# Reading a Binder Interface on a Pyridoxamine 5'-Phosphate Oxidase Family Protein

The surface covered by this binder is a patchwork. Strands and loops supply aromatic, methionine and proline side chains, while charged residues of both signs sit close by. The target is a pyridoxamine 5'-phosphate oxidase family protein from a Geodermatophilaceae bacterium, and the binder is a 92-residue minibinder. The structures described here, and every effect on binding, were computed by prediction models; none was measured in a laboratory.

Target sequence: MEPVADRPFMPGYGVPAEGGDLLPFSYAEQRLTEAVNYWLSTVAPDGAPHLMPVWAVWLDGTAQFSTGSESRKTKNLRAEPRCTIAPQCSNDAELVVVEGHARQVRASGLPAFAAAVEAKYSFDMSGMLDQPVFAVVPGKIIALDETFSAHATRWTFPGRSRS

Starting binder sequence: LLLQVLNSPDDALYTLDNVYDVAEILFPKALEKNNDDGNDSEEEIERKRETFFRIVRSMIKHPIRRYNIGPELIFTGEAVRLIIFLIVAHFF

Predicted starting complex, target first:
Amino acid sequence: MEPVADRPFMPGYGVPAEGGDLLPFSYAEQRLTEAVNYWLSTVAPDGAPHLMPVWAVWLDGTAQFSTGSESRKTKNLRAEPRCTIAPQCSNDAELVVVEGHARQVRASGLPAFAAAVEAKYSFDMSGMLDQPVFAVVPGKIIALDETFSAHATRWTFPGRSRS
Amino acid sequence: LLLQVLNSPDDALYTLDNVYDVAEILFPKALEKNNDDGNDSEEEIERKRETFFRIVRSMIKHPIRRYNIGPELIFTGEAVRLIIFLIVAHFF
């Protein structure tokens, strides 16, 4: 699925209307792949925001993570799958934010997830695969670099499997 | 003990019992954070405890380069904080 690249809606921040200086999608993918820690925002039943750090891997165009079946994250996502996830980038001037929805990874996808976690974190998932794994499917990704607004880019994902 | 670990130097040394003591502090906090209904039976709480400590044991087994290997398992302050992070990230 090819995302559509354009400018984020940030009036008053100096974002150029159009231009050939949009960030390549590989900018977002690299940061989503390389980050150690990510921030996951979910919605509680009363509408309150919930923000927790997670370890995640970027697989098949989704951010995937494991969490406990009884965690607030899991309960929140089962009631409201819309969420955001952002890597904590090593460069403070670089920002990537994924807005999308979580779906539970099926059993057929667990070996790839476990292998990616082992490769990235040197952590053996074998004792934890009975716990849910979620994949955040992007609807939109926004990125900034050290220029702040000059290269600001939004990628919109016209859902291939959402119809 | 939890506050002590969080504030200790990276090279401070902790025993496996210290790690389990930290986990014992965290389990009721995780249960409280996640309990919408407040009606868990004693059997449900025990199942959650068994799952919690099984996952903690998996976390302990893999940060090998964070501790010395010998007749006792020894964890650095950095390793215990990593285990705390993983518990929080997984169970909260």

In the starting model, binder helix 4 ran past the target's W55, P53 and N37, and its end reached T67, G68, M128 and Q131. Helix 3 faced E70 at one end and F123, G127, M128 and D130 further along. The end of helix 2 and the loop after it lay near E70, S71, R72 and K75. Each variant below was built on the running best, and its mutations were carried forward only if predicted binding improved.

## Where helices 3 and 4 meet the M128 loop

The first variant was N18D/S58T/H90F. Binder N18 had no steady target contact, and S58 only grazed F123, G127 and M128. H90 lay against T67, G68, M128 and Q131, its side chain hydrogen-bonded to the backbone of G68, and its own backbone bonded to T67 and G68. Predicted binding was improved, so all three mutations were carried forward. F90 gave up the side-chain hydrogen bond but kept the backbone bonds and added contact with S66, while T58 settled against F123 and M128. The larger nonpolar surface of phenylalanine probably suits M128, though the three mutations were not separated.

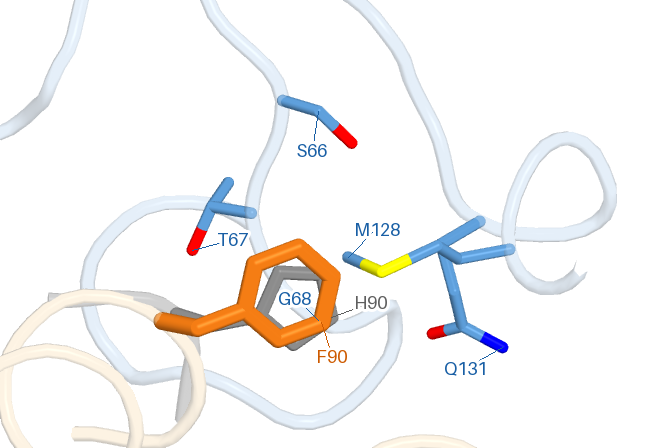
H90F, with the old side chain in gray, the new one in orange and the target's S66, T67, G68, M128 and Q131 in blue. Each close-up shows one of several predicted models, with close polar atoms joined by dashes; the discussion ignores those that don't recur across predictions.

Next came K29A/K33Y/I55V. K29 touched nothing steadily, K33 made slight contact with the target's R72, and I55 rested on M128 and Q131. Predicted binding was unchanged, and the running best stayed as it was. Y33 gained a hydrogen bond to H50 and lay against R72, whereas the smaller V55 kept M128 but lost Q131. Gains and losses may have offset each other.

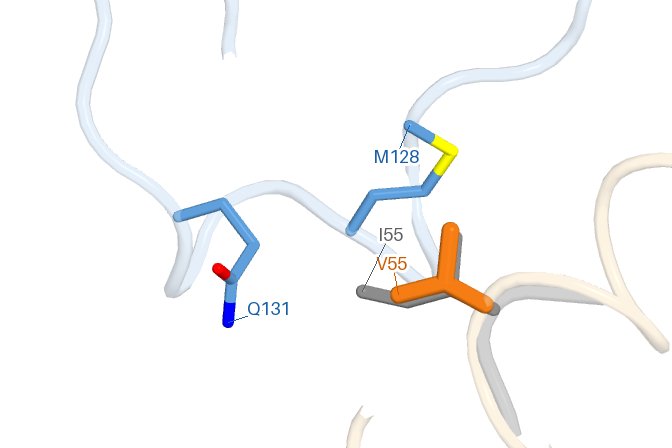
I55V beside the target's M128 and Q131.

The variant R54Q/R65E/F91Y altered two arginines on helix 3. R54 formed a salt bridge with the target's D130 and a side-chain hydrogen bond to the backbone of G127; R65 formed a salt bridge with E118 and a side-chain hydrogen bond to the backbone of S122. F91 made only slight contact with S71. The combination was predicted to impair binding severely, and it was dropped. The model placed the binder too uncertainly for new contacts to be read. A likely factor is charge: E65 would set a negative group near E118, and Q54 cannot form a salt bridge with D130.

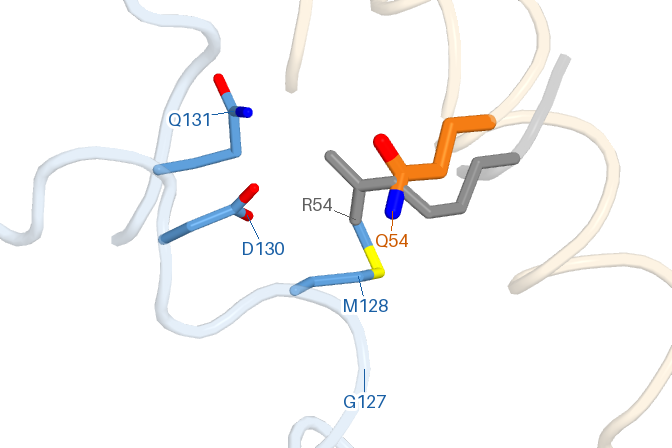
R54Q near the target's G127, M128, D130 and Q131.

Q4K/P71D/E72D/F90V followed. Binder residues Q4, P71 and E72 had no steady target contacts, while F90 lay against S66, T67, G68, M128 and Q131. Predicted binding was greatly reduced, leaving the running best in place. V90 kept both backbone hydrogen bonds, but its side chain held only M128; T58 also lost M128, and A89 lost P53. Valine's smaller size probably explains the thinner contact at position 90, although the other mutations may have contributed to the drop.

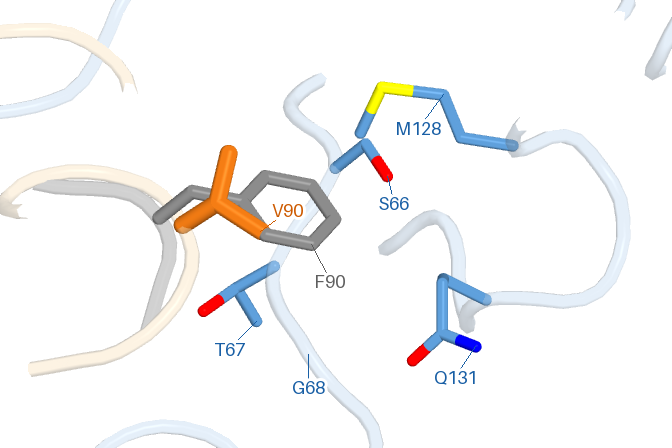
F90V among the target's S66, T67, G68, M128 and Q131.

## The helix 3 face and the end of helix 4

K33Y/I55V/T58S/A79Q returned to two earlier mutations and added two others. K33 grazed R72, I55 touched M128 and Q131, T58 touched F123 and M128, and A79 had no steady contact. The set was predicted to be neutral, and nothing was carried forward. Y33 again bonded to H50, V55 kept only M128, and S58 kept only F123. Serine lacks threonine's extra methyl group, which may account for the lost M128 contact, but the model registered no net cost.

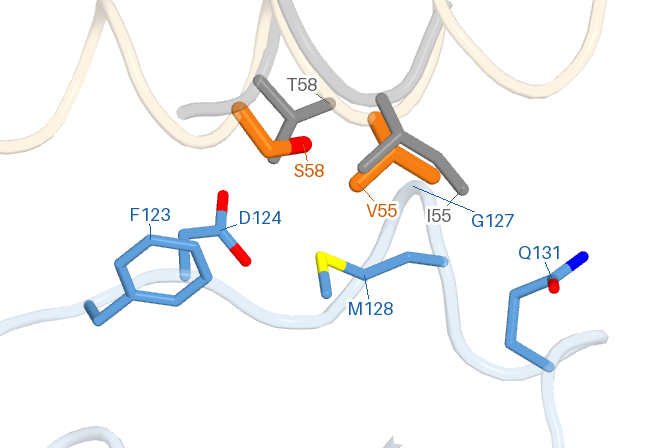
T58S and I55V beside the target's F123, D124, G127, M128 and Q131.

In I55K/F90N/F91W, the first two mutations replaced nonpolar side chains resting on M128 and Q131, with F90 also covering S66, T67 and G68. F91 had only a slight contact with S71. This variant was predicted to be strongly deleterious and was not kept. Its binding pose was unreliable, so the new contacts are unknown. Placing a charged lysine and a polar asparagine near M128 probably sacrificed nonpolar contact.

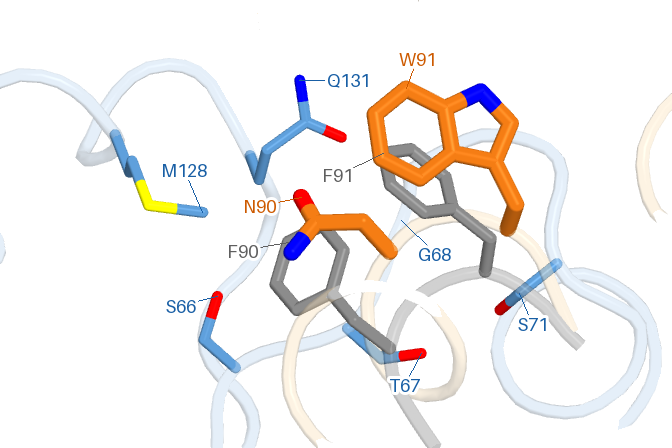
F90N and F91W near the target's S66, T67, G68, S71, M128 and Q131.

The variant R65M/F85L/F90L changed the E118 and S122 partner, R65, together with two phenylalanines. F85 lay on the target's P53 and W55, and F90 on the S66 to G68 stretch, M128 and Q131. Predicted binding fell sharply, and the running best was retained. No dependable arrangement emerged. Methionine carries no charge with which to pair with E118, a plausible part of the loss; the share due to either leucine cannot be told.

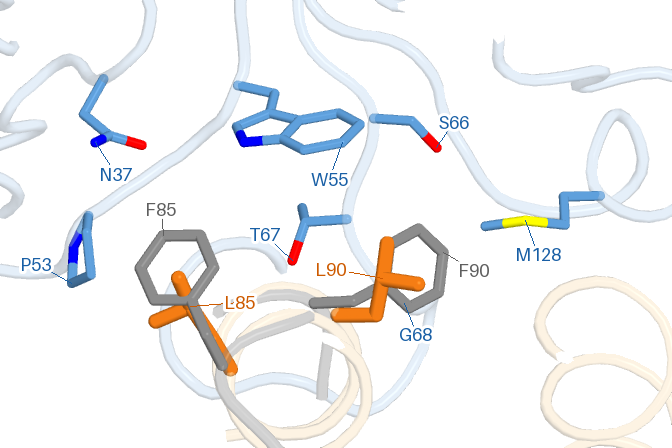
F90L and F85L near the target's N37, P53, W55, S66, T67, G68 and M128.

N35V/F85L/V88T kept F90 in place. N35 made slight contact with K75, F85 rested on P53 and W55, and V88 brushed M52. The variant was predicted to impair binding, though less drastically, and was set aside. L85 and V35 had no steady contacts, and T88 still only brushed M52. N34 also lost its contact with S71 and its side-chain hydrogen bond to the backbone of R72. Leucine, smaller than phenylalanine and not aromatic, may be a poorer partner for W55.

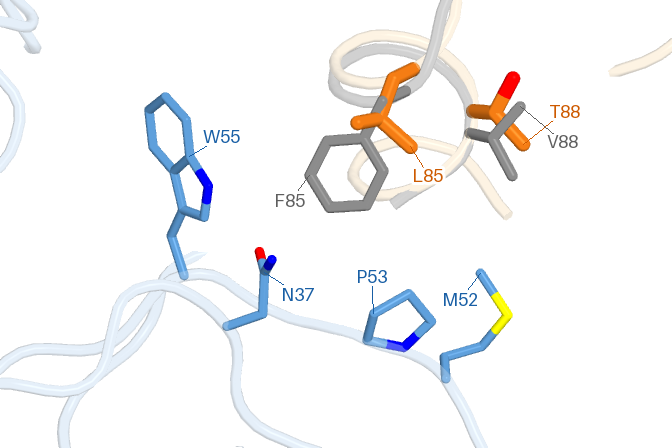
F85L and V88T near the target's N37, M52, P53 and W55.

## The charged flank and the chain end

R54N/A89S/F91Y/F92G combined the partner of G127 and D130 with three residues at the binder's end. A89 touched P53 and its backbone bonded to K73; F91 grazed S71; F92 shared a backbone-to-backbone hydrogen bond with R72. Predicted binding was reduced by a wide margin, so the running best did not change. The pose was too uncertain to assign contacts. Asparagine has no charge to pair with D130, one probable weakness among four simultaneous changes.

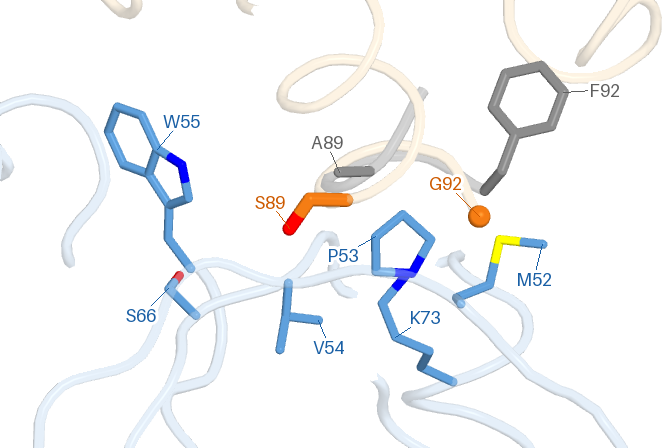
F92G and A89S near the target's M52, P53, V54, W55, S66 and K73.

In K33E/K48F/F92D, K33 had grazed R72, K48 had formed a salt bridge with E70, and F92 had held its backbone bond with R72. The model forecast a large loss of binding, and the variant was discarded. Again the binder could not be placed with confidence. K48F removes the positive charge facing E70, which probably hurt, but the three effects remain entangled.

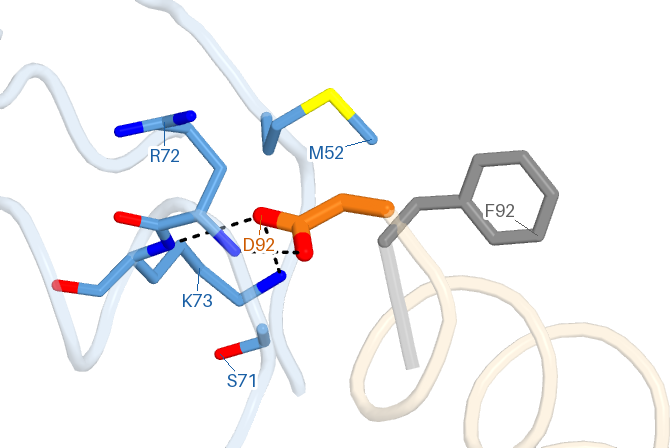
F92D near the target's M52, S71, R72 and K73.

The variant N35L/R54K/R65G/L86E included a charge-preserving change at R54, the partner of G127 and D130. N35 made slight contact with K75, R65 held E118 and S122, and L86 lay on W55. Predicted binding was greatly reduced, and none of the mutations was adopted. The new contacts could not be resolved. Glycine has no side chain to replace R65's salt bridge, a likely contributor.

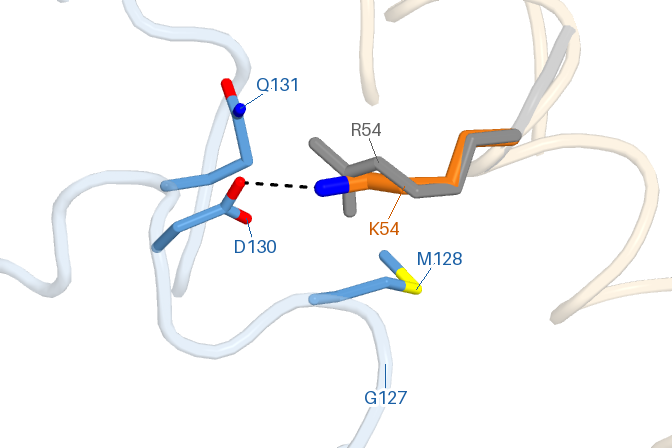
R54K near the target's G127, M128, D130 and Q131.

R54K/R65L/L86I made milder substitutions at two of those positions. The original residues held the same partners: G127 and D130 for R54, E118 and S122 for R65, and W55 for L86. Even so, the variant was predicted to be highly deleterious, and the running best stood. No trustworthy pose was available. Uncharged L65 cannot pair with E118, which may matter here; whether K54 was harmful by itself remains open.

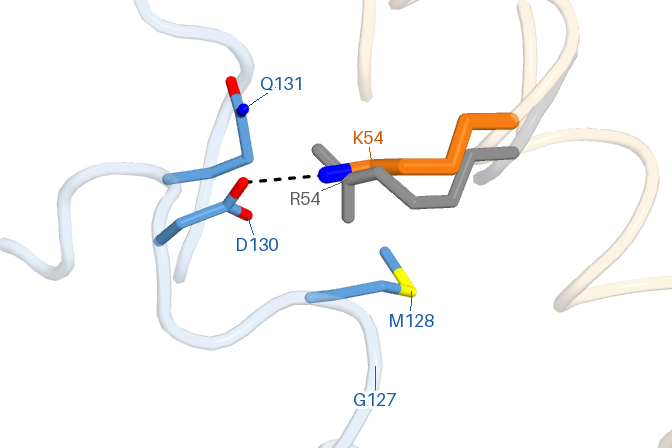
R54K, here modelled alongside R65L and L86I, near the target's G127, M128, D130 and Q131.

## Position 90 and its supporting neighbors

I55L/R65K/F90Y made three conservative changes. I55 rested on M128 and Q131, R65 held E118 and S122, and F90 lay over S66, T67, G68, M128 and Q131. Predicted binding was reduced, and the running best was kept. L55 preserved both contacts and Y90 gained a hydrogen bond to S66, but Y90 lost its backbone bond to T67 and K65 lost steady contact altogether. Binder R47 gained a salt bridge with E70, while N34 lost contact with E70 and A89 with P53. The lost R65 interactions probably outweighed the gains; positive charge alone did not preserve them.

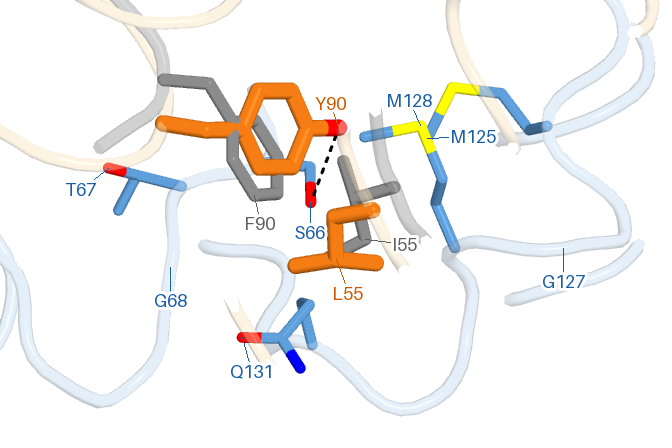
F90Y and I55L near the target's S66, T67, G68, M125, G127, M128 and Q131.

R54Q/R65H/A89D/F90S altered both helix 3 arginines, with their partners at D130 and E118, along with A89 beside P53 and F90 over M128. Predicted binding dropped heavily, and the variant was rejected. The model offered no settled pose. Serine is much smaller than phenylalanine and polar, so it probably could not replace F90's broad contact, but three other mutations also stood to contribute.

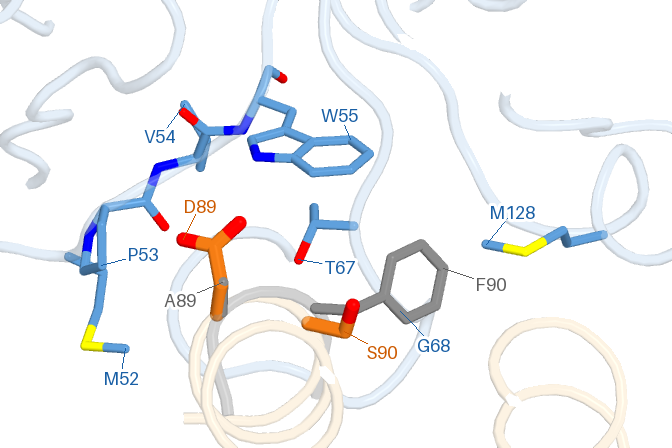
F90S and A89D, laid onto the earlier design's pose, near the target's M52, P53, V54, W55, T67, G68 and M128.

In R54Q/F85V/F90V, the old residues were the D130 partner R54, F85 on P53 and W55, and F90 on the M128 side. A severe loss of binding was predicted, and the running best remained. Contacts in the variant could not be defined. Two phenylalanines had become much smaller valines, which probably reduced nonpolar coverage, while Q54 gave up a charge.

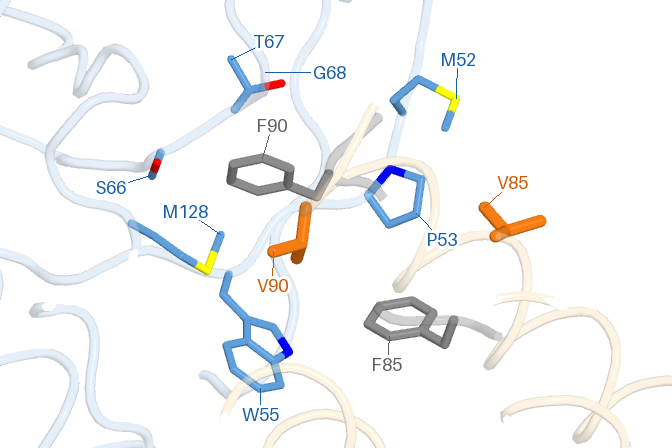
F90V and F85V near the target's M52, P53, W55, S66, T67, G68 and M128.

R65H/F85I/F90Y tested tyrosine at position 90 in different company. R65 had held E118 and S122, F85 had rested on P53 and W55, and F90 had covered its usual five residues. The variant was predicted to be deleterious and was not carried forward. Y90 kept every F90 contact and added a hydrogen bond to S66, but H65 and I85 had no steady contacts. The deficit therefore more likely lies in those two losses than at position 90.

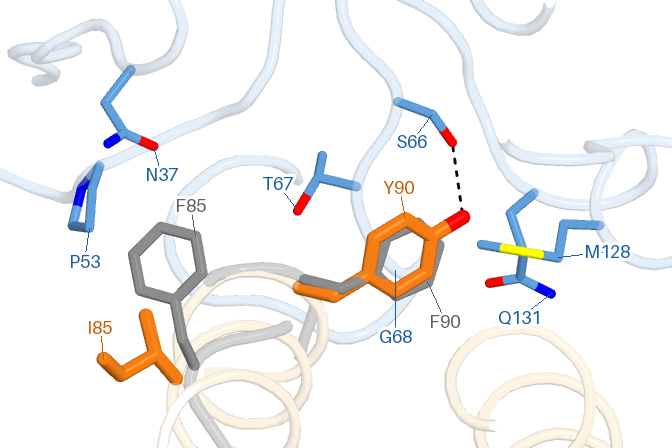
F90Y and F85I near the target's N37, P53, S66, T67, G68, M128 and Q131.

## The helix 2 edge and the helix 3 core

K33Y/N35S/I55V/P63A joined two familiar mutations to two new ones. K33 grazed R72, N35 grazed K75, I55 touched M128 and Q131, and P63 had no steady contact. Predicted binding was greatly improved, and all four mutations joined the running best. Y33 bonded to H50 and lay against both H50 and R72; the backbones of S35 and N34 each gained a hydrogen bond to R72. V55 kept M128, and A63 touched nothing steadily. Tyrosine's aromatic ring and polar hydroxyl probably suit this mixed patch. Yet K33Y with I55V had been neutral twice, so the gain may depend on N35S, P63A or the combination.

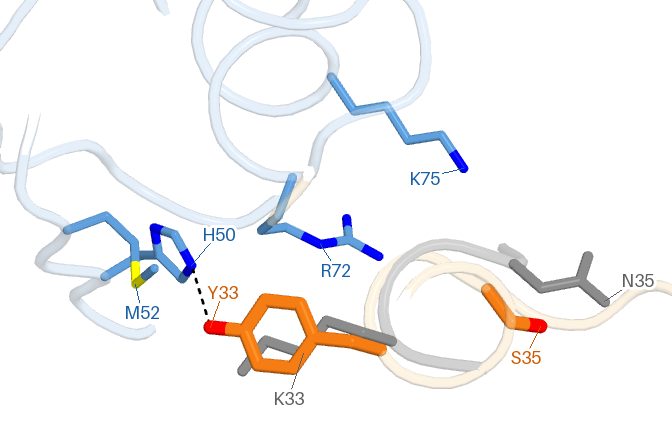
K33Y and N35S near the target's H50, M52, R72 and K75.

A12I/V56A/T58S/F90V was built on that new running best. A12 and V56 had no steady contacts, T58 lay on F123 and M128, and F90 covered S66, T67, G68, M128 and Q131. Predicted binding was reduced, so the mutations were not kept. V90 retained its backbone bonds but touched only T67 and M128 with any substance, and S58 merely grazed F123, D124 and G127. Y33 and F92 gained contact with M52, evidently without compensating. The smaller side chains at 58 and 90 are the likeliest cause.

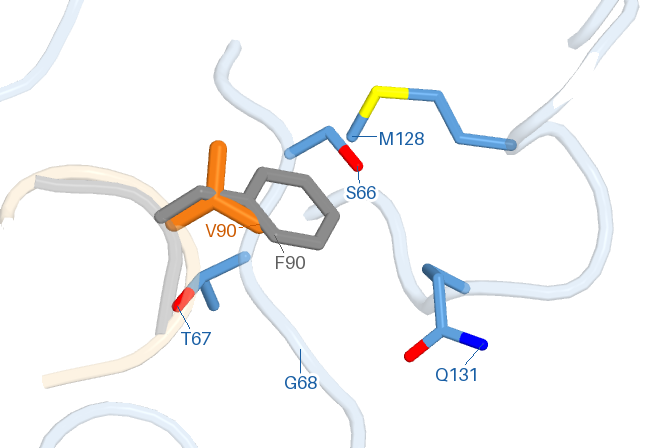
F90V near the target's S66, T67, G68, M128 and Q131.

The overall best was therefore the K33Y/N35S/I55V/P63A variant, which also carries N18D/S58T/H90F. It was predicted to bind far better than the starting design, with a confidently modelled interface.

Final binder sequence: LLLQVLNSPDDALYTLDDVYDVAEILFPKALEYNSDDGNDSEEEIERKRETFFRVVRTMIKHAIRRYNIGPELIFTGEAVRLIIFLIVAFFF

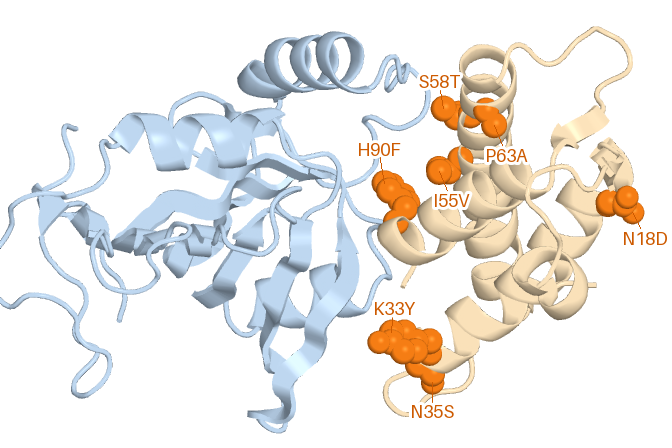
The whole final complex, with the target in pale blue, the binder in pale orange and the side chains that differ from the start as orange spheres.

## What this target wants from a binder

The predictions favor a large aromatic residue at binder position 90, facing S66, T67, G68, M128 and Q131. Phenylalanine served best; valine, leucine, serine and asparagine appeared only in weaker variants. Tyrosine kept most or all of the contacts, but was never tried without a change at R65. Phenylalanine is also favored at 85, against P53 and W55, since every variant with leucine, isoleucine or valine there scored lower in company. At 55, a nonpolar side chain suits M128, and valine was tolerated; lysine is best avoided.

On helix 3, the predictions favor keeping R54 opposite D130 and G127, R65 opposite E118 and S122, and K48 opposite E70. No replacement at these positions appeared in an improved variant, including lysine for either arginine, though none was tested alone. On the helix 2 edge, tyrosine at 33 can meet H50 and R72, and serine at 35 accompanied the largest predicted gain, whereas valine and leucine at 35 appeared only in losing combinations. Near the chain end, changes to L86, A89, F91 and F92 never accompanied a gain, so caution is reasonable there, but their separate effects remain unknown.